Engineer: What is the target?

Analyst: It is a bacterial CENP-V/GFA domain-containing protein, possibly a single domain of it. The site is a largely hydrophobic patch of strands bordered by loops. Every structure and binding outcome here is computed, not measured.

Engineer: The binder is a nanobody, and both chains are numbered sequentially, with no antibody scheme.

Target: MLTQHNKQGNCLCGATRISVKTMSVNFGACHCDMCLKWAGGPLLAVDCGSDVSFEGTENITAFSSSDWAERGFCNKCGSHLFYRLKENNQYFANSNLKCNRC

Starting binder: QVQLVESGGGSVQAGGSLRLSCAASGYTDSIRAMGWFRQAPGKEREGVAALNTGDGSTYYADSVKGRFTVSLDNAKNTVYLQMNSLKPEDTALYYCAASHFGYPKLLLHGFVNYWGQGTQVTVSA

Folding the sequences together gives this model.
């Protein structure tokens, strides 16, 4: 299994940050109606596991989009931060996670 | 690149059985879940059954639970759908699907990286 370690990303405005200990190299894609509405296109995400931390949590809104999924975003700028599978507490992060210190 | 090729479709009378096969080739080490969708004429494509290729855990749509069984032959990179007690409403084009995410439930909710071309199943009354 190909993984990367110690990655982080921030929202467009900088008010929120997500940090992940591990993430998959391969991304998933979802074209379902909920993902299309939420993302404005296919939801592209990487599997980040459960070892995920956040900064600026007062600026993060988590929306329960279904019985199985929660979707997190910056409530200042709207940037999407995560999709969470509730039963496993499994996070899937959108877009450009980068190594904090490479 | 992953390629998925389905086989085993056909016509059967209600109450009968069919077994579908889906062979995966190419970069198959990247696949963590595999499963089946179906699309009846004039309807949206819906998830049927899926499994995690690592631990074998499964997830089924309520409409097929107890009648359909998904299984995997890791040596052949082939997933199967055993369909028993078939009903006319099971008539559809059945698609093999694969995901890099090892979550059968997410696969059936639309997290699909690769699709097969489909195999037709027709169940007559």
């Amino acid at each position: 299994m190909l993984t990367q370690h110690n990655k982080q990303g921030n929202c467009l405005c900088g008010a929120t940050r997500i940090s992940v200990k591990t993430m998959s190299v391969n991304f998933g894609a979802c074209h379902c109606d909920m993902c299309l509405k939420w993302a404005g296109g296919p939801l592209l995400a990487v599997d980040c596991g459960s070892d995920v931390s956040f900064e600026g949590t007062e600026n993060i809104t988590a929306f329960s989009s279904s019985d199985w999924a929660e979707r997190g975003f910056c409530n200042k700028c709207g940037s999407h931060l995560f999709y969470r599978l509730k039963e496993n507490n499994q996070y899937f992060a959108n877009s450009n996670l980068k190594c904090n210190r490479c | 690149q992953v390629q998925l090729v389905e086989s085993g479709g056909g016509s059967v009378q209600a109450g009968g059985s069919l077994r579908l096969s889906c062979a995966a080739s190419g970069y198959t080490d990247s696949i963590r879940a595999m499963g089946w969708f179906r699309q009846a004429p004039g309807k949206e494509r819906e998830g049927v059954a899926a499994l995690n290729t690592g631990d074998g855990s499964t997830y089924y749509a309520d409409s097929v639970k107890g009648r359909f069984t998904v299984s995997l032959d890791n040596a052949k990179n082939t997933v199967y759908l055993q369909m028993n007690s078939l009903k006319p409403e099971d008539t559809a084009l059945y698609y093999c699907a694969a995901s890099h995410f090892g979550y059968p439930k997410l696969l059936l909710h639309g997290f699909v990286n690769y699709w097969g071309q489909g195999t037709q199943v027709t169940v007559s009354a």

With this as the baseline, what does H109F in CDR3 do?

Analyst: The variant ranks lower. Either ring rests against target W68, and binder G110 gains a backbone hydrogen bond to target H31. These contacts don't explain the drop.

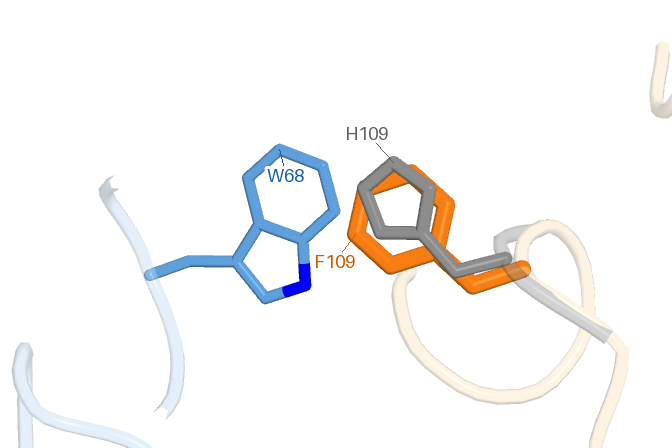
H109F beside target W68, with the old side chain gray, the new one orange and target residues blue. These views use one predicted model apiece and draw its polar contacts as dashes; only those that persist from model to model count as bonds in the text.

Engineer: What about V112W, also in CDR3?

Analyst: It ranks higher and becomes the baseline. Position 112 keeps its backbone hydrogen bond to target A29, and the indole adds no contact itself. Binder F111 gains target G28 and F92, and H109 gains C32, although K105 and L106 lose contacts. The benefit may come from reseating the loop.

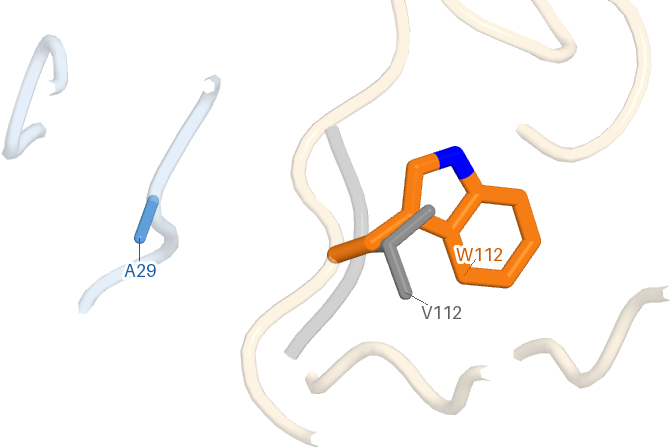
V112W with target A29.

Engineer: And H100Y, earlier in that loop?

Analyst: That ranks lower. Tyrosine keeps histidine's contact with target N26 and adds M1, but binder F101 comes away from target F27 and G28. Other contacts form too, so the cause is unclear.

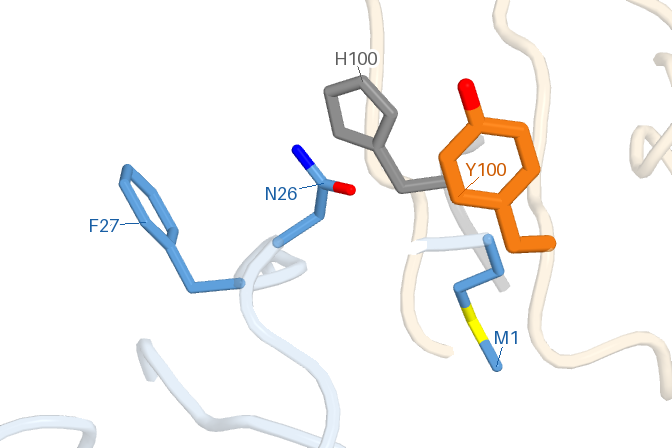
H100Y with target M1, N26 and F27.

Engineer: How do Y103H, N113M and Y114F fare together?

Analyst: They rank higher, and all three enter the baseline. The pose shifts. Y103 hydrogen-bonded to target D47 and Q90, whereas H103 lies against L85 and hydrogen-bonds to E87. M113 trades a hydrogen bond to target F27's backbone for contact with G28, and F114 meets N26 where tyrosine had no steady partner. Framework E44 also escapes the like charge of target D33. No single edit can take the credit.

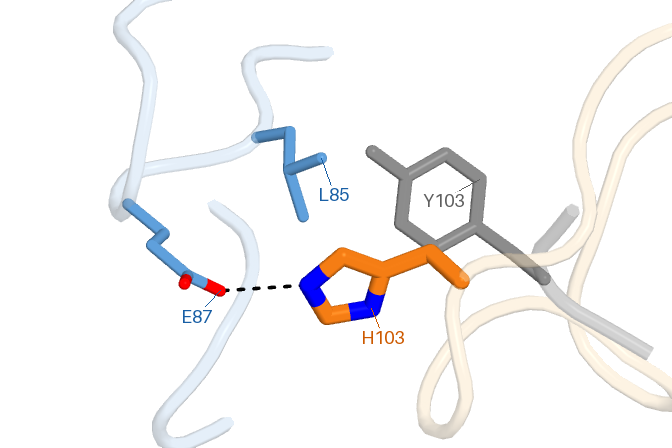
Y103H with target L85 and E87, the old binder laid onto the new pose.

Engineer: What if that histidine then changes, with H103F?

Analyst: The variant ranks far lower, and its placement on the target is uncertain. Phenylalanine could suit target L85, but it cannot hydrogen-bond to E87, which suggests the polar ring matters.

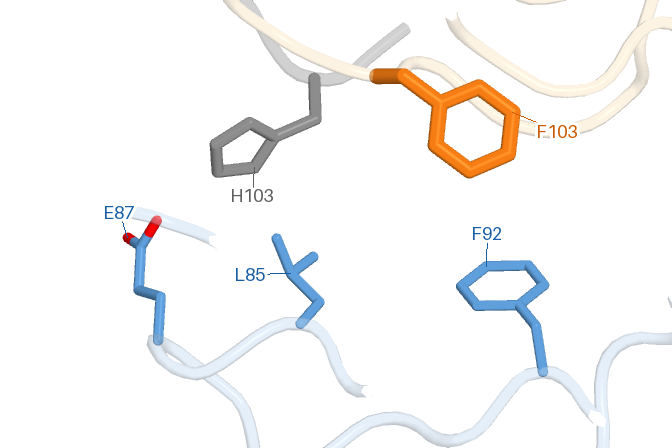
H103F with target L85, E87 and F92, the variant laid onto the earlier pose.

Engineer: Take L106I, G110V and F111M together.

Analyst: The combination ranks far lower. Residue 106 leaves target Y83 and L85 for W68. V110, like glycine, only grazes target A29 and C30. M111 covers much of phenylalanine's hydrophobic patch but misses Y83, and binder K105 loses its salt bridge to target D67. Losing Y83 may matter, though the edits can't be separated.

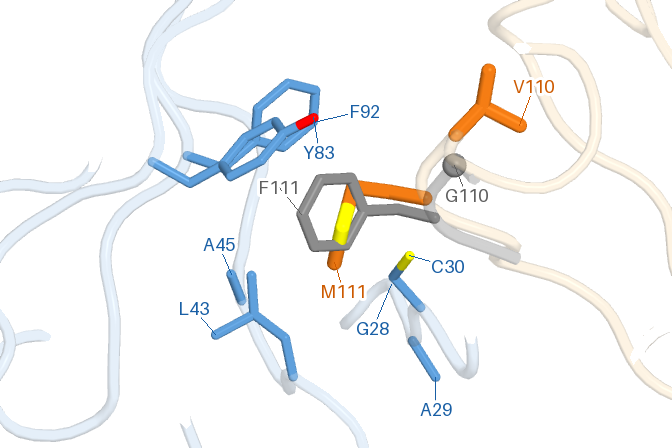
F111M and G110V with target G28, A29, C30, L43, A45, Y83 and F92.

Engineer: And F111I alone?

Analyst: This too ranks far lower. Isoleucine keeps target G28, Y83 and F92 and adds A29, but gives up C30, L43 and A45. A shorter, branched side chain apparently cannot fill the space that the flat ring spans.

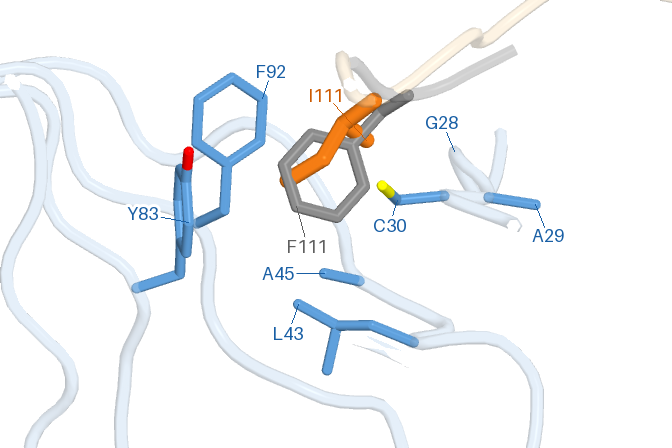
F111I with target G28, A29, C30, L43, A45, Y83 and F92.

Engineer: What does L106Y do?

Analyst: It ranks about level, so the baseline keeps leucine. Tyrosine exchanges target Y83 and L85 for W68, which binder K105 loses. New contacts elsewhere, including binder F101 with target Q90, may offset the losses.

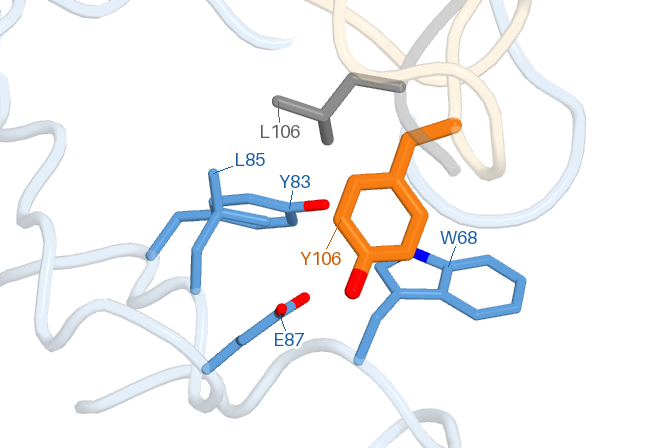
L106Y with target W68, Y83, L85 and E87.

Engineer: How about F101A, in the same loop?

Analyst: The variant ranks higher and is the new baseline. Phenylalanine lay against target D47 and F92, while alanine has no lasting contact. Binder L106 now reaches F92, and S30 in CDR1 meets target M1, though K105's salt bridge to D67 goes. Perhaps the ring was crowding its neighbours or shielding the acidic D47 from water.

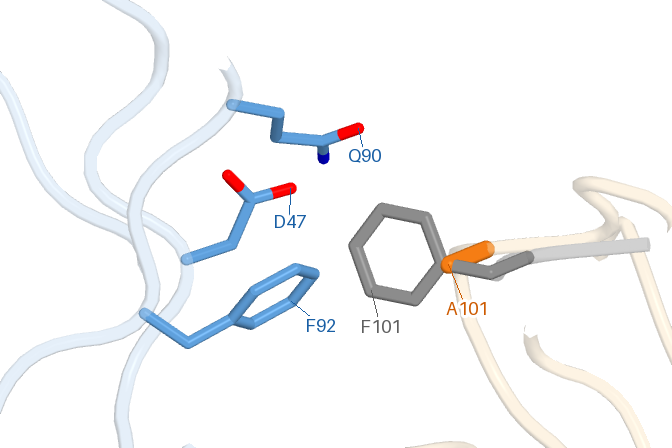
F101A with target D47, Q90 and F92.

Engineer: What happens with F114L, at the end of CDR3?

Analyst: It ranks far lower. Phenylalanine sits against target N26, which leucine hardly reaches. A flat ring probably covers that amide better, so hydrophobicity alone seems insufficient.

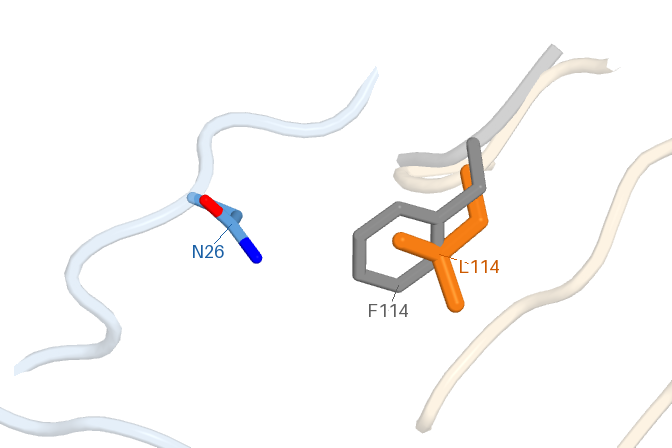
F114L with target N26.

Engineer: Consider K105R, F111Y and F114S together.

Analyst: They rank far lower, with no reliable binding arrangement predicted. The edits alter the residue against target W68, add a hydroxyl at the hydrophobic patch and remove the ring beside N26. Any of these could be responsible.

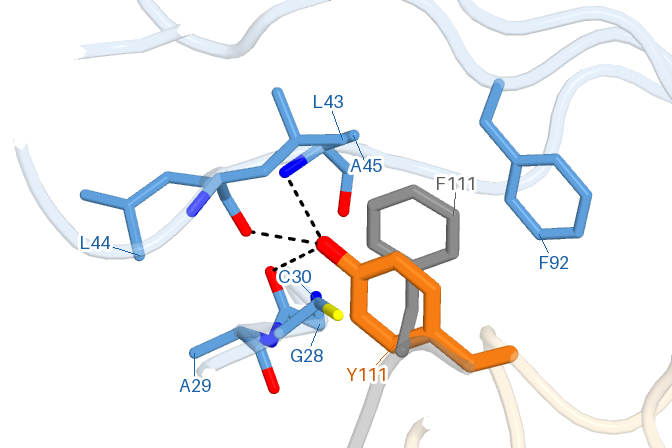
F111Y with target G28, A29, C30, L43, L44, A45 and F92.

Engineer: What about G110Y?

Analyst: That variant ranks far lower. Glycine only skims target A29 and C30. Tyrosine reaches L85 and F92, but binder H103 loses L85, L106 loses Y83 and K105 loses W68. The new ring seems to displace its neighbours.

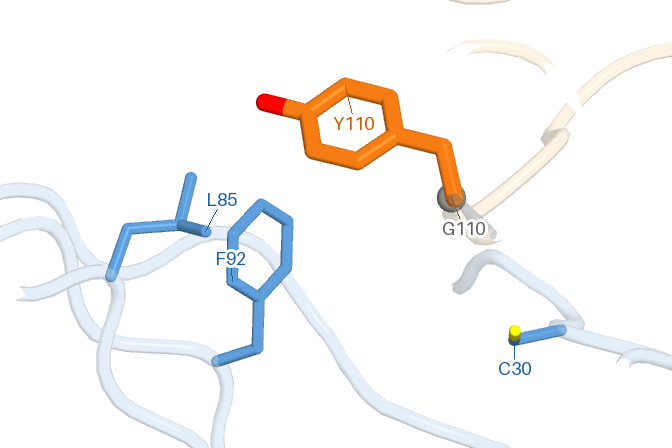
G110Y with target C30, L85 and F92.

Engineer: And K105R, H109R and F111G as a set?

Analyst: The set ranks far lower and yields no trustworthy pose. The old side chains touched target W68, C32 and the hydrophobic patch, respectively. Removing F111's ring is a plausible cause, given F111I, but the arginines may contribute.

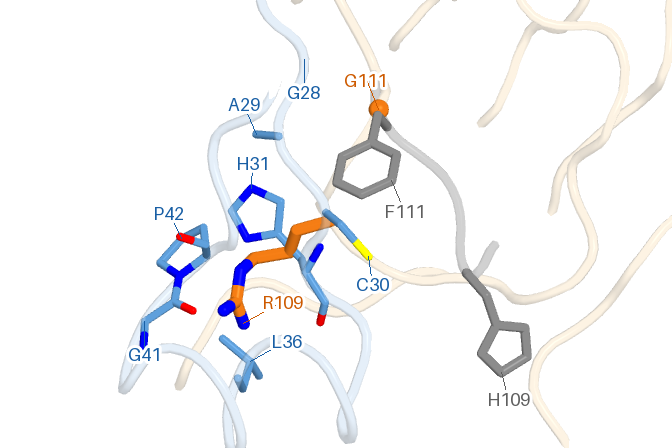
F111G and H109R with target G28, A29, C30, H31, L36, G41 and P42, the variant laid onto the earlier pose.

Engineer: How does H100Y do on the present baseline?

Analyst: Its rank is essentially unchanged, and histidine stays. Both rings touch target M1, and tyrosine adds a hydrogen bond to N26. That bond may simply replace one with water, and tyrosine offers no advantage in either setting.

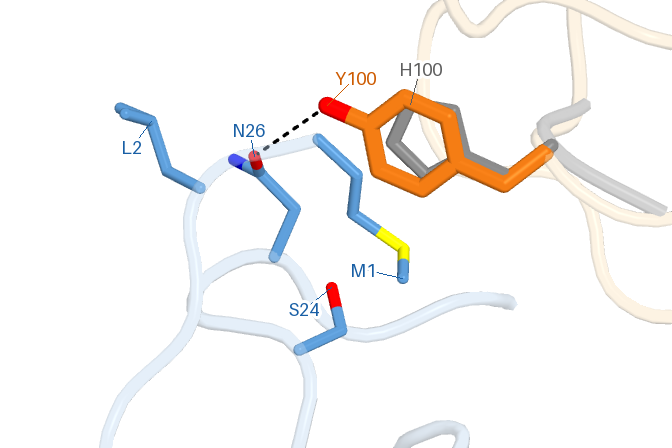
H100Y with target M1, L2, S24 and N26.

Engineer: And L106Y on this baseline?

Analyst: Here it ranks far lower. Tyrosine again turns to target W68, now giving up F92 as well as Y83 and L85. Earlier, binder F101 covered F92 and the edit was tolerated. With A101, the interface probably relies more on leucine.

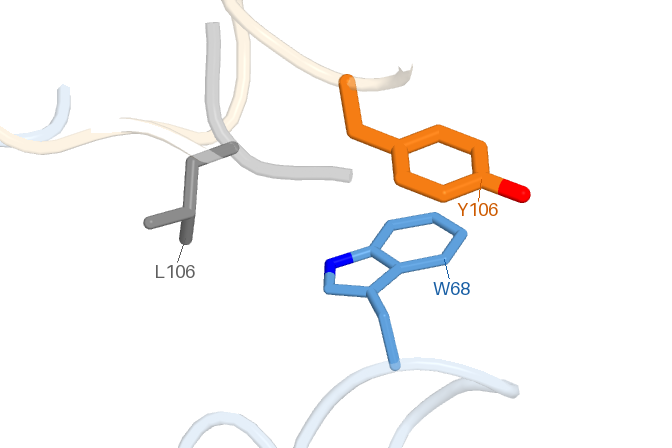
L106Y with target W68, the old binder laid onto the new pose.

Engineer: What do H100L, K105Y and H109S do together?

Analyst: The variant ranks far lower, and where it sits is unresolved. The replaced residues met target M1, W68 and C32, respectively, but without dependable new contacts the loss can't be assigned to one edit.

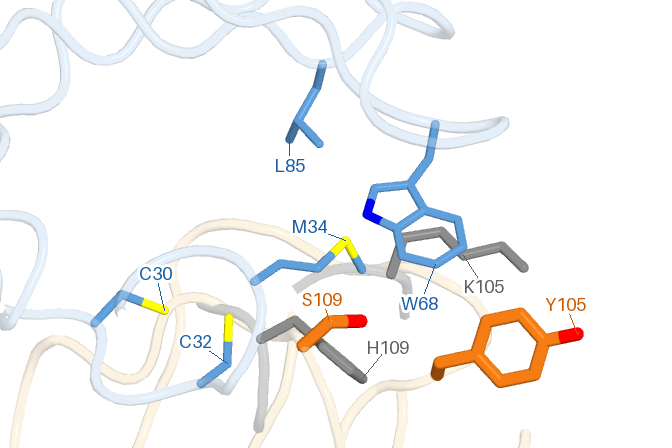
H109S and K105Y with target C30, C32, M34, W68 and L85.

Engineer: How does L106M compare?

Analyst: Methionine ranks lower. It retains leucine's contacts with target L85 and F92 but loses Y83. Leucine's compact, branched shape likely fits this spot better than a flexible chain.

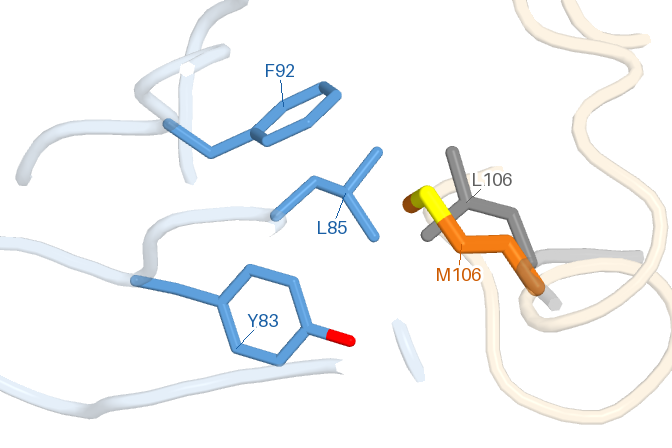
L106M with target Y83, L85 and F92.

Engineer: Which design is best overall?

Analyst: The one carrying F101A, Y103H, V112W, N113M and Y114F. It ranks far higher than the start, and its interface is predicted with confidence.

Final binder: QVQLVESGGGSVQAGGSLRLSCAASGYTDSIRAMGWFRQAPGKEREGVAALNTGDGSTYYADSVKGRFTVSLDNAKNTVYLQMNSLKPEDTALYYCAASHAGHPKLLLHGFWMFWGQGTQVTVSA

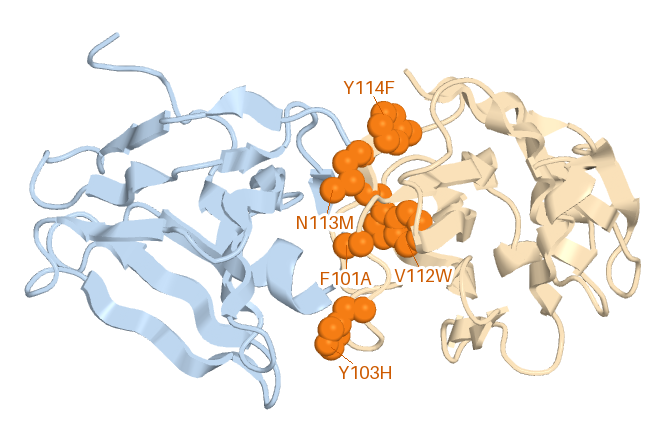
The final complex, with the target pale blue, the binder pale orange and side chains that differ from the start as orange spheres.

Engineer: So what does this target want from a binder?

Analyst: The predictions favor an interface carried by CDR3. At its centre, phenylalanine at binder 111 covers target G28, C30, L43, A45, Y83 and F92, and leucine at 106 meets Y83, L85 and F92. At the edges, they favor a hydrogen-bonding ring at 103 for target E87 and an aromatic ring at 114 against N26. Tryptophan is preferred to valine at 112, whose backbone pairs with target A29. Methionine at 113 is supported only as part of a group.

They also favor small residues at binder 101 and 110, and keeping histidine at 109. The things to avoid are aliphatic replacements for the rings at 111 and 114, a nonpolar ring at 103, and bulk that pushes L106 off its hydrophobic partners.